Interviewer: How does a small helical protein grip a surface that mixes aromatic rings, which offer greasy faces, with charged and polar groups that need partners? That is the problem posed by this site on a YdhG-like domain-containing protein from Microbacteriaceae.

The target sequence: MTTETVDAYIDAAPPEVATVLRRLRETIHDALPEAGETVSYHMPTVTLSDGRRLTYYAGWKNHVALYAVYPLGGDLEEEVAPYRSGKDTLAFPLTKPVPYDLIARVLPRLVELHGARHP

The starting minibinder, our first reference: MSERREEAKRAILRFLEELRNDPEFRNNPELFKAAILQEFARYEPFGDFKEIVKEILKMGYEEVREFVESL

Predicted starting complex, target first:
């Protein structure tokens, strides 16, 4: 059975959304050079080097979102606060510049916290 | 159209069971709802997608399953 891919997911998105998703994907892998990727439950999924799932992202009509972004703590949490949607999600409206540099700093923190939760 | 709708319902219900059996998705309502809404977006027969989104955002796991069965 052919498994859905991140490439296929992004290619199926509307052009404006696809552009942001490609840049987000690039940002993630630049920040986490050892990370892998798969698709879980129809969403692009970033995996640790051992295959464990770290975070998920998705495209919507007017925004993209990063999921399983549990509380980050410290100054970084204050920086992401404008993008918090609910408890554990960051949402980035397509009508505003997406803060790729901020996202790049969130990703290593997610890895650190994942290690603490799964000793 | 009724056959396509029933096929979509069966696919979505199977997908819901997979999510329910995954502790990360079961224990994270935002993640669960994102996954099910992404699955719904794949099926044209549910032409009231905007209304479906509004209803699902108010629900827990069992409520979503019952809702999908009613469609």
């Amino acid at each position: 059975m052919t498994t859905e891919t991140v490439d296929a997911y992004i290619d199926a998105a509307p052009p404006e959304v696809a552009t942001v998703l490609r840049r987000l994907r690039e940002t993630i892998h630049d920040a986490l050079p050892e990370a892998g990727e798969t698709v879980s439950y129809h969403m692009p999924t970033v995996t640790l080097s051992d295959g464990r799932r770290l975070t998920y992202y998705a495209g919507w009509k007017n925004h993209v979102a990063l999921y399983a972004v549990y509380p980050l703590g410290g100054d970084l949490e204050e920086e992401v606060a404008p993008y918090r949607s609910g408890k554990d999600t960051l949402a980035f409206p397509l009508t505003k510049p997406v803060p790729y540099d901020l996202i790049a700093r969130v990703l290593p923190r997610l890895v650190e916290l994942h290690g603490a939760r799964h000793p | 159209m009724s056959e396509r709708r029933e096929e979509a319902k069966r696919a979505i219900l199977r997908f819901l069971e997979e999510l329910r059996n995954d502790p990360e998705f079961r224990n994270n309502p935002e993640l669960f709802k994102a996954a099910i809404l992404q699955e719904f977006a794949r099926y044209e027969p549910f032409g009231d997608f905007k209304e479906i989104v509004k209803e699902i955002l108010k629900m827990g796991y069992e409520e979503v399953r019952e809702f999908v069965e009613s469609l």

Designer: All structures and binding effects here are computed, and none has been tested experimentally. The binder's Phe15 and Leu19 in helix 1, Asp22 in a loop and Phe25 in helix 2 gather around target Tyr41. Its Asp22 and Glu24 form salt bridges with target Arg53, while helix 3 runs past the target's Tyr67, Trp60 and His42.

Interviewer: What happens when the binder takes E24N and N28Q?

Designer: Predicted affinity falls sharply. Binder Glu24 pairs with target Arg53 and hydrogen-bonds to Tyr56, but the shorter, neutral asparagine only grazes them. Loop residue Gln28 keeps the hydrogen bond to target Tyr70, so position 24 is the likelier cause.

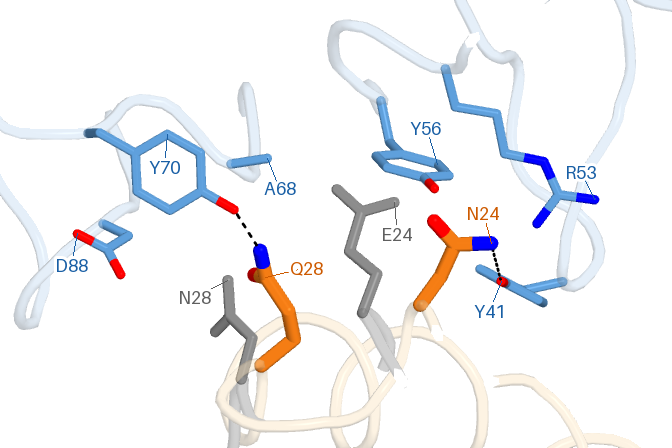
E24N and N28Q near target Arg53, Tyr56 and Tyr70, with old side chains gray, new ones orange and target residues blue. Here and below, any dashes link polar atoms that lie close in one sampled model; the text goes by what most predictions agree on, which may be fewer bonds.

Interviewer: And F15Y with A34I?

Designer: The calculation strongly disfavors it. Binder residue 15 moves from target Tyr41 to His42, while Ile34 in helix 3 adds target Met43 to its Tyr67 contact. Binder Phe25 loses target Met43 and Tyr56, suggesting that the added bulk displaces existing packing.

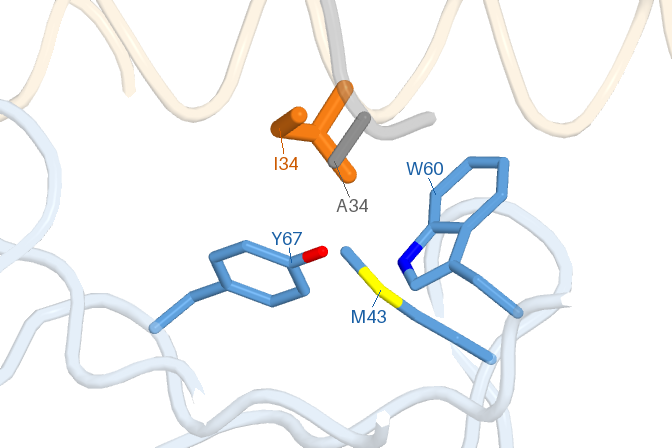
A34I beside target Met43, Trp60 and Tyr67.

Interviewer: What about F25W, E30L and A35R together?

Designer: Computed binding drops steeply, and no reliable pose emerges. In the reference, Glu30 in helix 3 hydrogen-bonds to the target backbone from Lys87 to Thr89, which a leucine side chain cannot do. Enlarging binder Phe25 and Ala35 may also cause crowding.

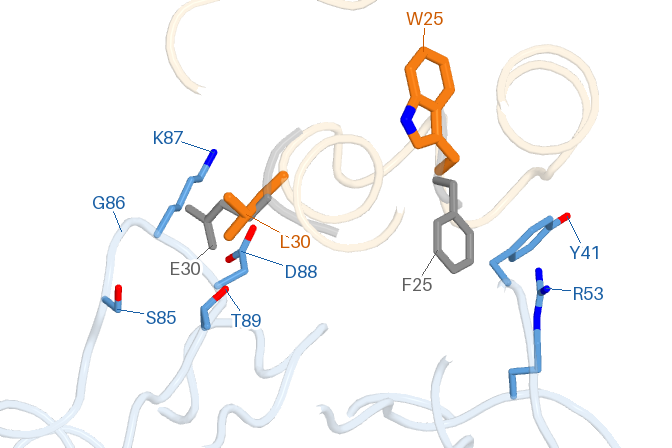
E30L and F25W overlaid on the reference pose, near target Tyr41 and Lys87 to Thr89.

Interviewer: How does L31Y, Q38V and R42S fare?

Designer: Predicted binding is greatly reduced, and the mutant's placement is uncertain. The substitutions replace three helix 3 residues: Leu31 against target Tyr56 and Tyr67, Gln38 hydrogen-bonded to target Tyr9 and the Gly59 backbone, and Arg42 against target His42. Their effects cannot be separated.

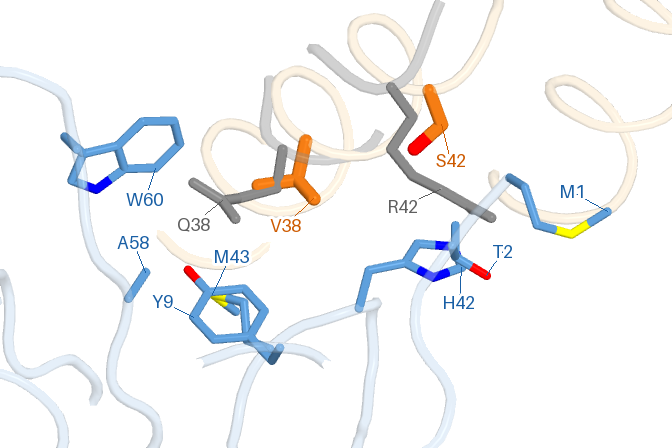
Q38V and R42S near target Tyr9, His42 and Trp60.

Interviewer: Suppose the substitutions are E24W and N28F.

Designer: Predicted affinity falls a long way. The rings reach new target residues, including His118, but binder positions 24 and 28 give up their salt bridge and hydrogen bonds. Extra nonpolar contact seems a poor exchange at this polar edge.

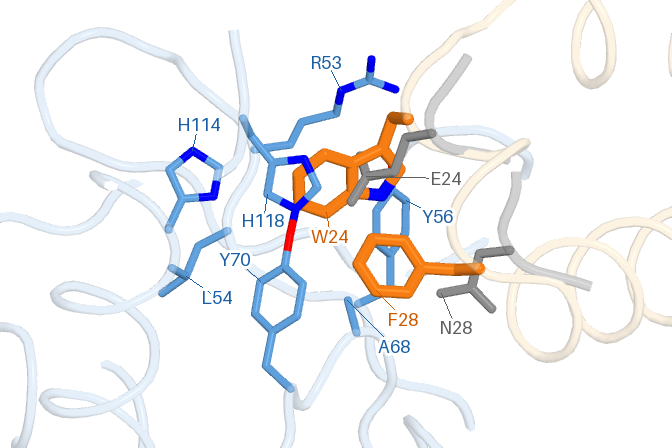
E24W and N28F among target Arg53, Tyr56, Tyr70 and His118.

Interviewer: What do L19Y and L37K do?

Designer: Computed binding goes down. Binder residue 19 still touches target Tyr41, and residue 37 still touches target Trp60, so the contacts don't explain it. Both leucines become more polar, which may suit those ring faces less.

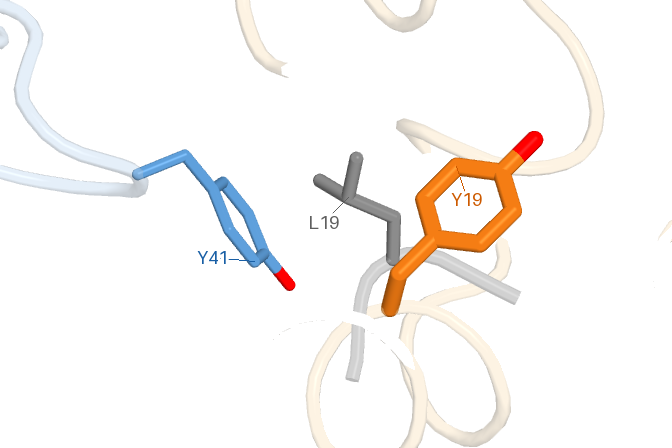
L19Y beside target Tyr41.

Interviewer: And F15V with D22V?

Designer: This mutant is disfavored by the calculation. Binder Val22 still leans on target Tyr41, but cannot make aspartate's hydrogen bond to it or the salt bridge to Arg53. Binder Val15 leaves that tyrosine for target His42, so the loosened hold has more than one possible source.

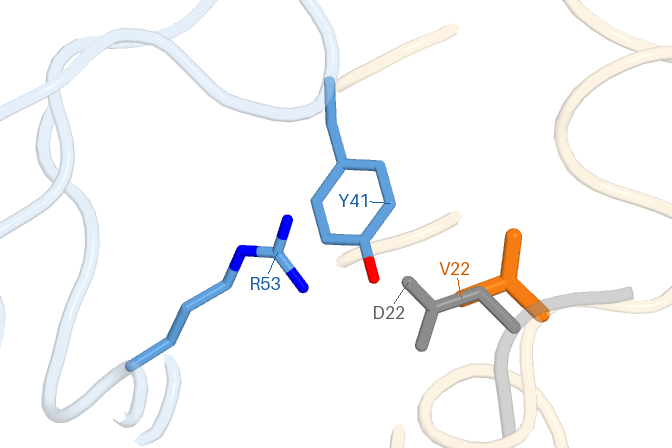
D22V near target Tyr41 and Arg53.

Interviewer: What comes of Q38K, E39K and L57N?

Designer: Predicted binding is essentially unchanged, and the reference stays. Like glutamine, binder Lys38 donates hydrogen bonds to target Tyr9 and the Gly59 backbone, though it loses Met43 and Ala58. Binder Lys39 gains target His42, and position 57 in helix 4 stays off the interface.

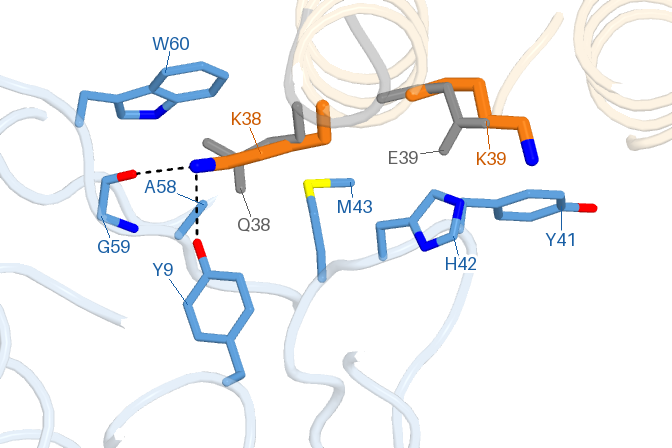
Q38K and E39K near target Tyr9, His42, Gly59 and Trp60.

Interviewer: How about D22Y and F25V?

Designer: Predicted affinity falls. Binder Tyr22 rests on target Tyr41 without aspartate's polar bonds. Binder Val25 also keeps Tyr41, but seems too short to reach target Met43 and Tyr56 as phenylalanine does.

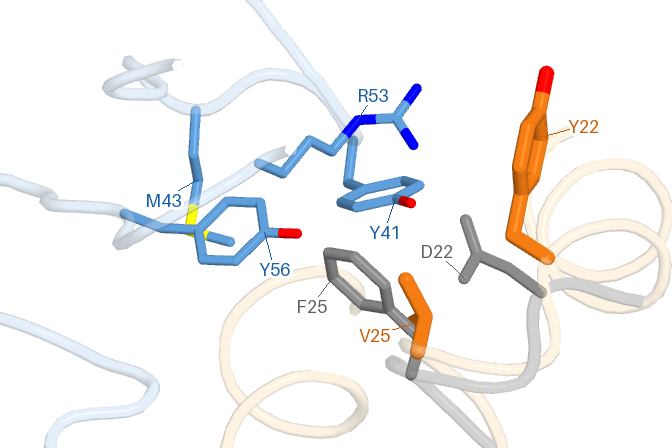
F25V and D22Y among target Tyr41, Met43, Arg53 and Tyr56.

Interviewer: Where do F15L and A35Y lead?

Designer: Computed binding goes far down. Alanine at binder position 35 only brushes the target, whereas tyrosine lies against target Tyr41 and His42. However, binder residues 15, 19 and 22 all lose Tyr41, so the new ring may be displacing its usual partners.

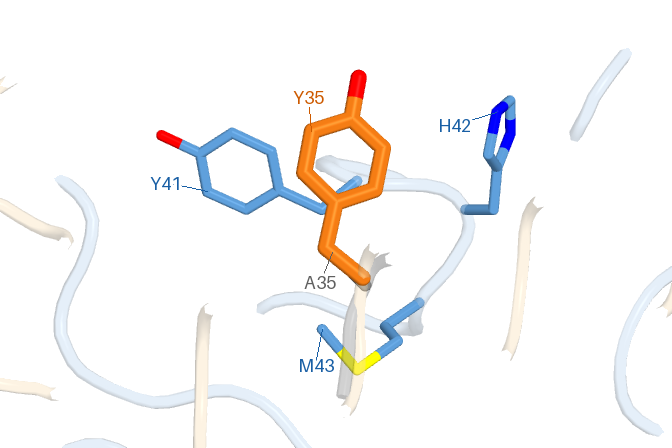
A35Y beside target Tyr41, His42 and Met43.

Interviewer: And A35F paired with L37W?

Designer: It is heavily disfavored by the calculation. Binder Phe35 meets target Tyr41 and binder Trp37 keeps target Trp60, but the binder's Glu24 salt bridge and Asn28 hydrogen bond disappear. The larger rings may shift how the binder sits.

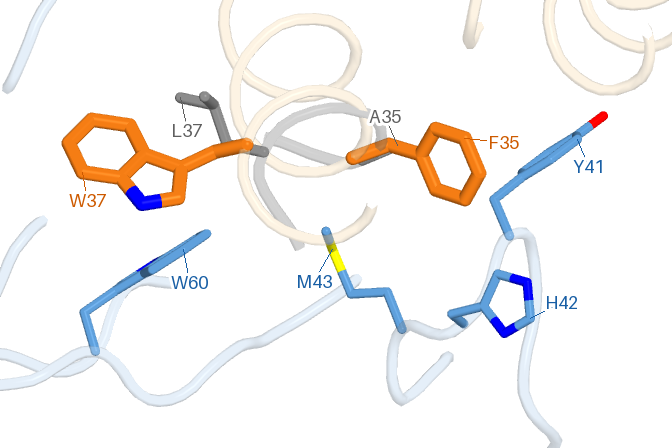
A35F and L37W near target Tyr41 and Trp60.

Interviewer: What of F15M, E24Q and L31F?

Designer: Predicted binding is much reduced. Binder Met15 retains target Tyr41, and binder Gln24 hydrogen-bonds to target Tyr56 and Tyr70 but lacks the charge for Arg53. Binder Phe31 spreads onto target Tyr41 and Met43 as binder Phe25 loses Met43, which suggests competition for space.

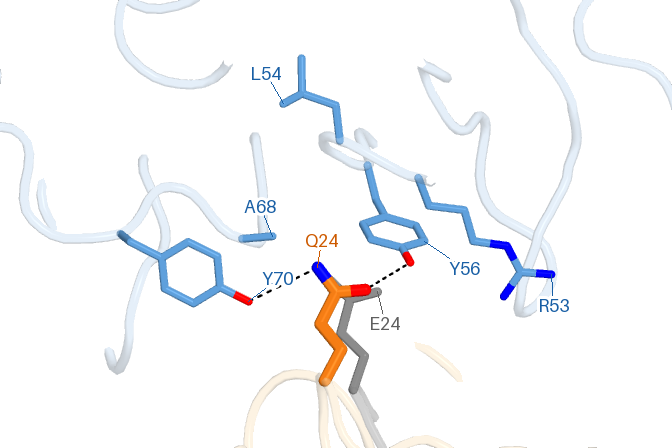
E24Q near target Arg53 and Tyr70.

Interviewer: What happens with E18Y, F25Y and Q38Y?

Designer: Computed binding goes down. Binder Tyr18 in helix 1 firms up a glancing contact with target Tyr41, Tyr25 bonds to the target's Ser40 backbone, and Tyr38 preserves glutamine's hydrogen bonds. Yet binder residue 25 loses target Met43, and Glu24 loses its salt bridge. The contacts offer no clear verdict.

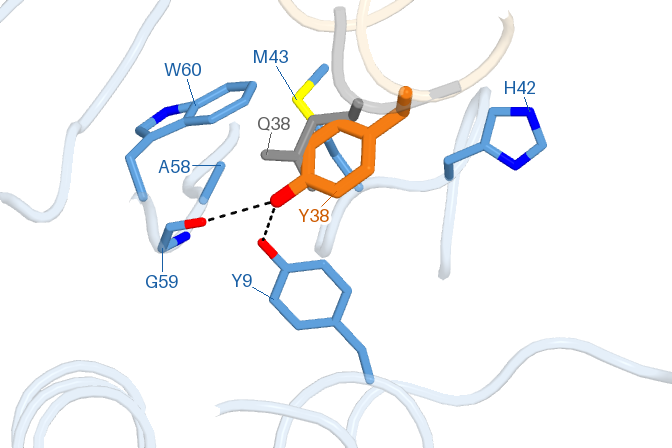
Q38Y among target Tyr9, His42, Gly59 and Trp60.

Interviewer: And E18P, A35Q and Q38F?

Designer: Predicted affinity falls steeply, with no trustworthy arrangement of the complex. Proline may distort the binder's helix 1, Gln35 may crowd target Tyr41, and Phe38 cannot make glutamine's hydrogen bonds. These remain guesses.

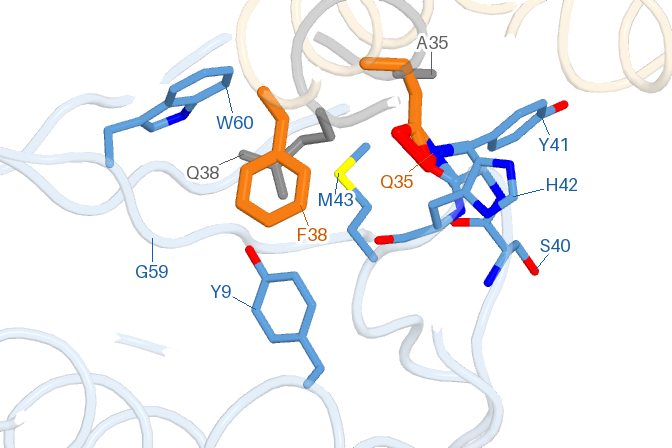
Q38F and A35Q near target Tyr9, Tyr41 and Trp60.

Interviewer: What about K33Q with Q38L?

Designer: Predicted binding is improved, and this mutant becomes the reference. Binder Leu38 gives up the hydrogen bonds to target Tyr9 and Gly59 and nestles against His42, Met43 and Trp60. Those bonds therefore look dispensable when nonpolar packing replaces them. Binder position 33 makes no lasting target contact before or after, though it could act indirectly.

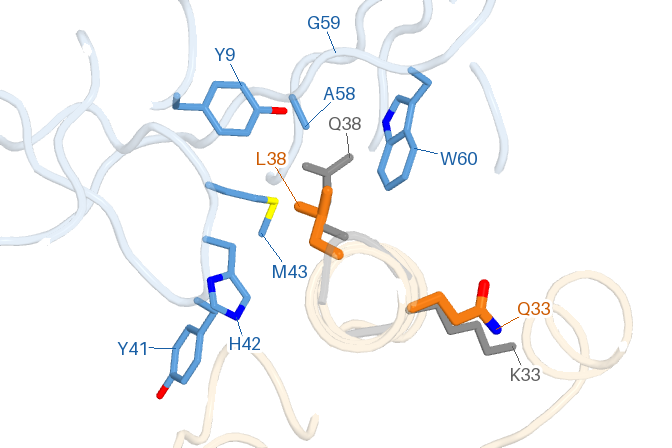
Q38L and K33Q, with target His42, Met43 and Trp60.

Interviewer: From that reference, what do L37I and L38K do?

Designer: Predicted affinity rises, and both substitutions are carried forward. Binder Ile37 keeps target Trp60. Binder Lys38 loses target Met43, but lays its carbon chain against His42 and Trp60 while restoring the hydrogen bonds to Tyr9 and Gly59. The gain comes despite losing the binder's Glu24 salt bridge. Lys38 also appears in the earlier neutral mutant, so its value may depend on the other substitutions.

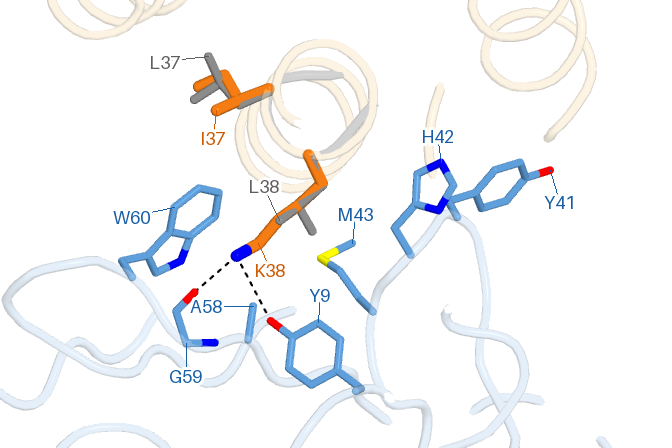
L38K and L37I near target Tyr9, His42, Gly59 and Trp60.

Interviewer: And adding R4K, E6R and K50D?

Designer: The calculation favors it, making it the new reference. Binder position 50 in helix 4 previously has no stable partner, but as aspartate it forms a salt bridge with target Lys61. That charge reversal is a plausible cause, although the binder's Glu24 bridge also returns, and its positions 4 and 6 in helix 1 change without contacting the target.

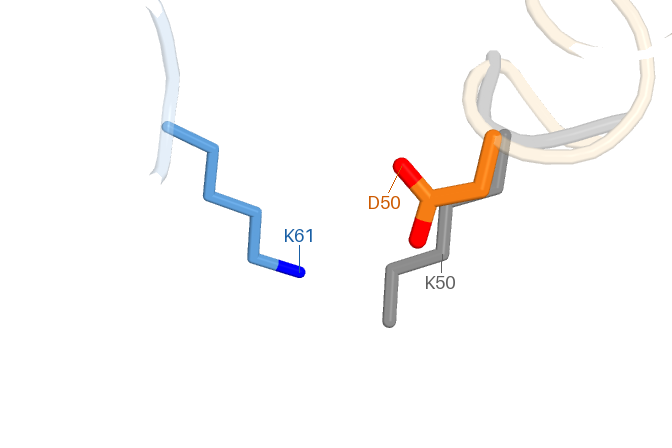
K50D beside target Lys61.

Interviewer: Which design comes out best overall?

Designer: That one, with R4K, E6R, K33Q, L37I, Q38K and K50D relative to the start. Its predicted binding is greatly improved, and its interface is modelled with confidence.

Its sequence: MSEKRREAKRAILRFLEELRNDPEFRNNPELFQAAIIKEFARYEPFGDFDEIVKEILKMGYEEVREFVESL

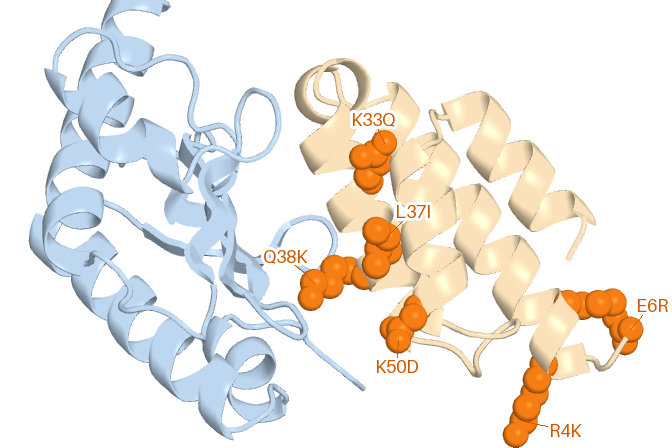
The final complex, with the target pale blue, the binder pale orange and side chains that differ from the start as orange spheres.

Interviewer: So what does this target want from a binder?

Designer: The predictions favor a snug nonpolar core, with binder Phe15, Leu19 and Phe25 around target Tyr41, Leu31 against target Tyr56 and Tyr67, and small alanines at binder positions 34 and 35. By target Trp60, they favor an aliphatic residue such as isoleucine at binder position 37, and at 38 either leucine or a lysine that both packs and hydrogen-bonds.

Around that core they favor acids: binder Asp22 and Glu24 facing target Arg53, Glu30 on the target backbone from Lys87 to Thr89, and Asp50 facing target Lys61. Since the substitutions come in groups, each preference is an inference. The patterns to avoid are neutralizing those acids, shrinking the core phenylalanines and adding bulky rings, which often gain contacts while predicted affinity falls.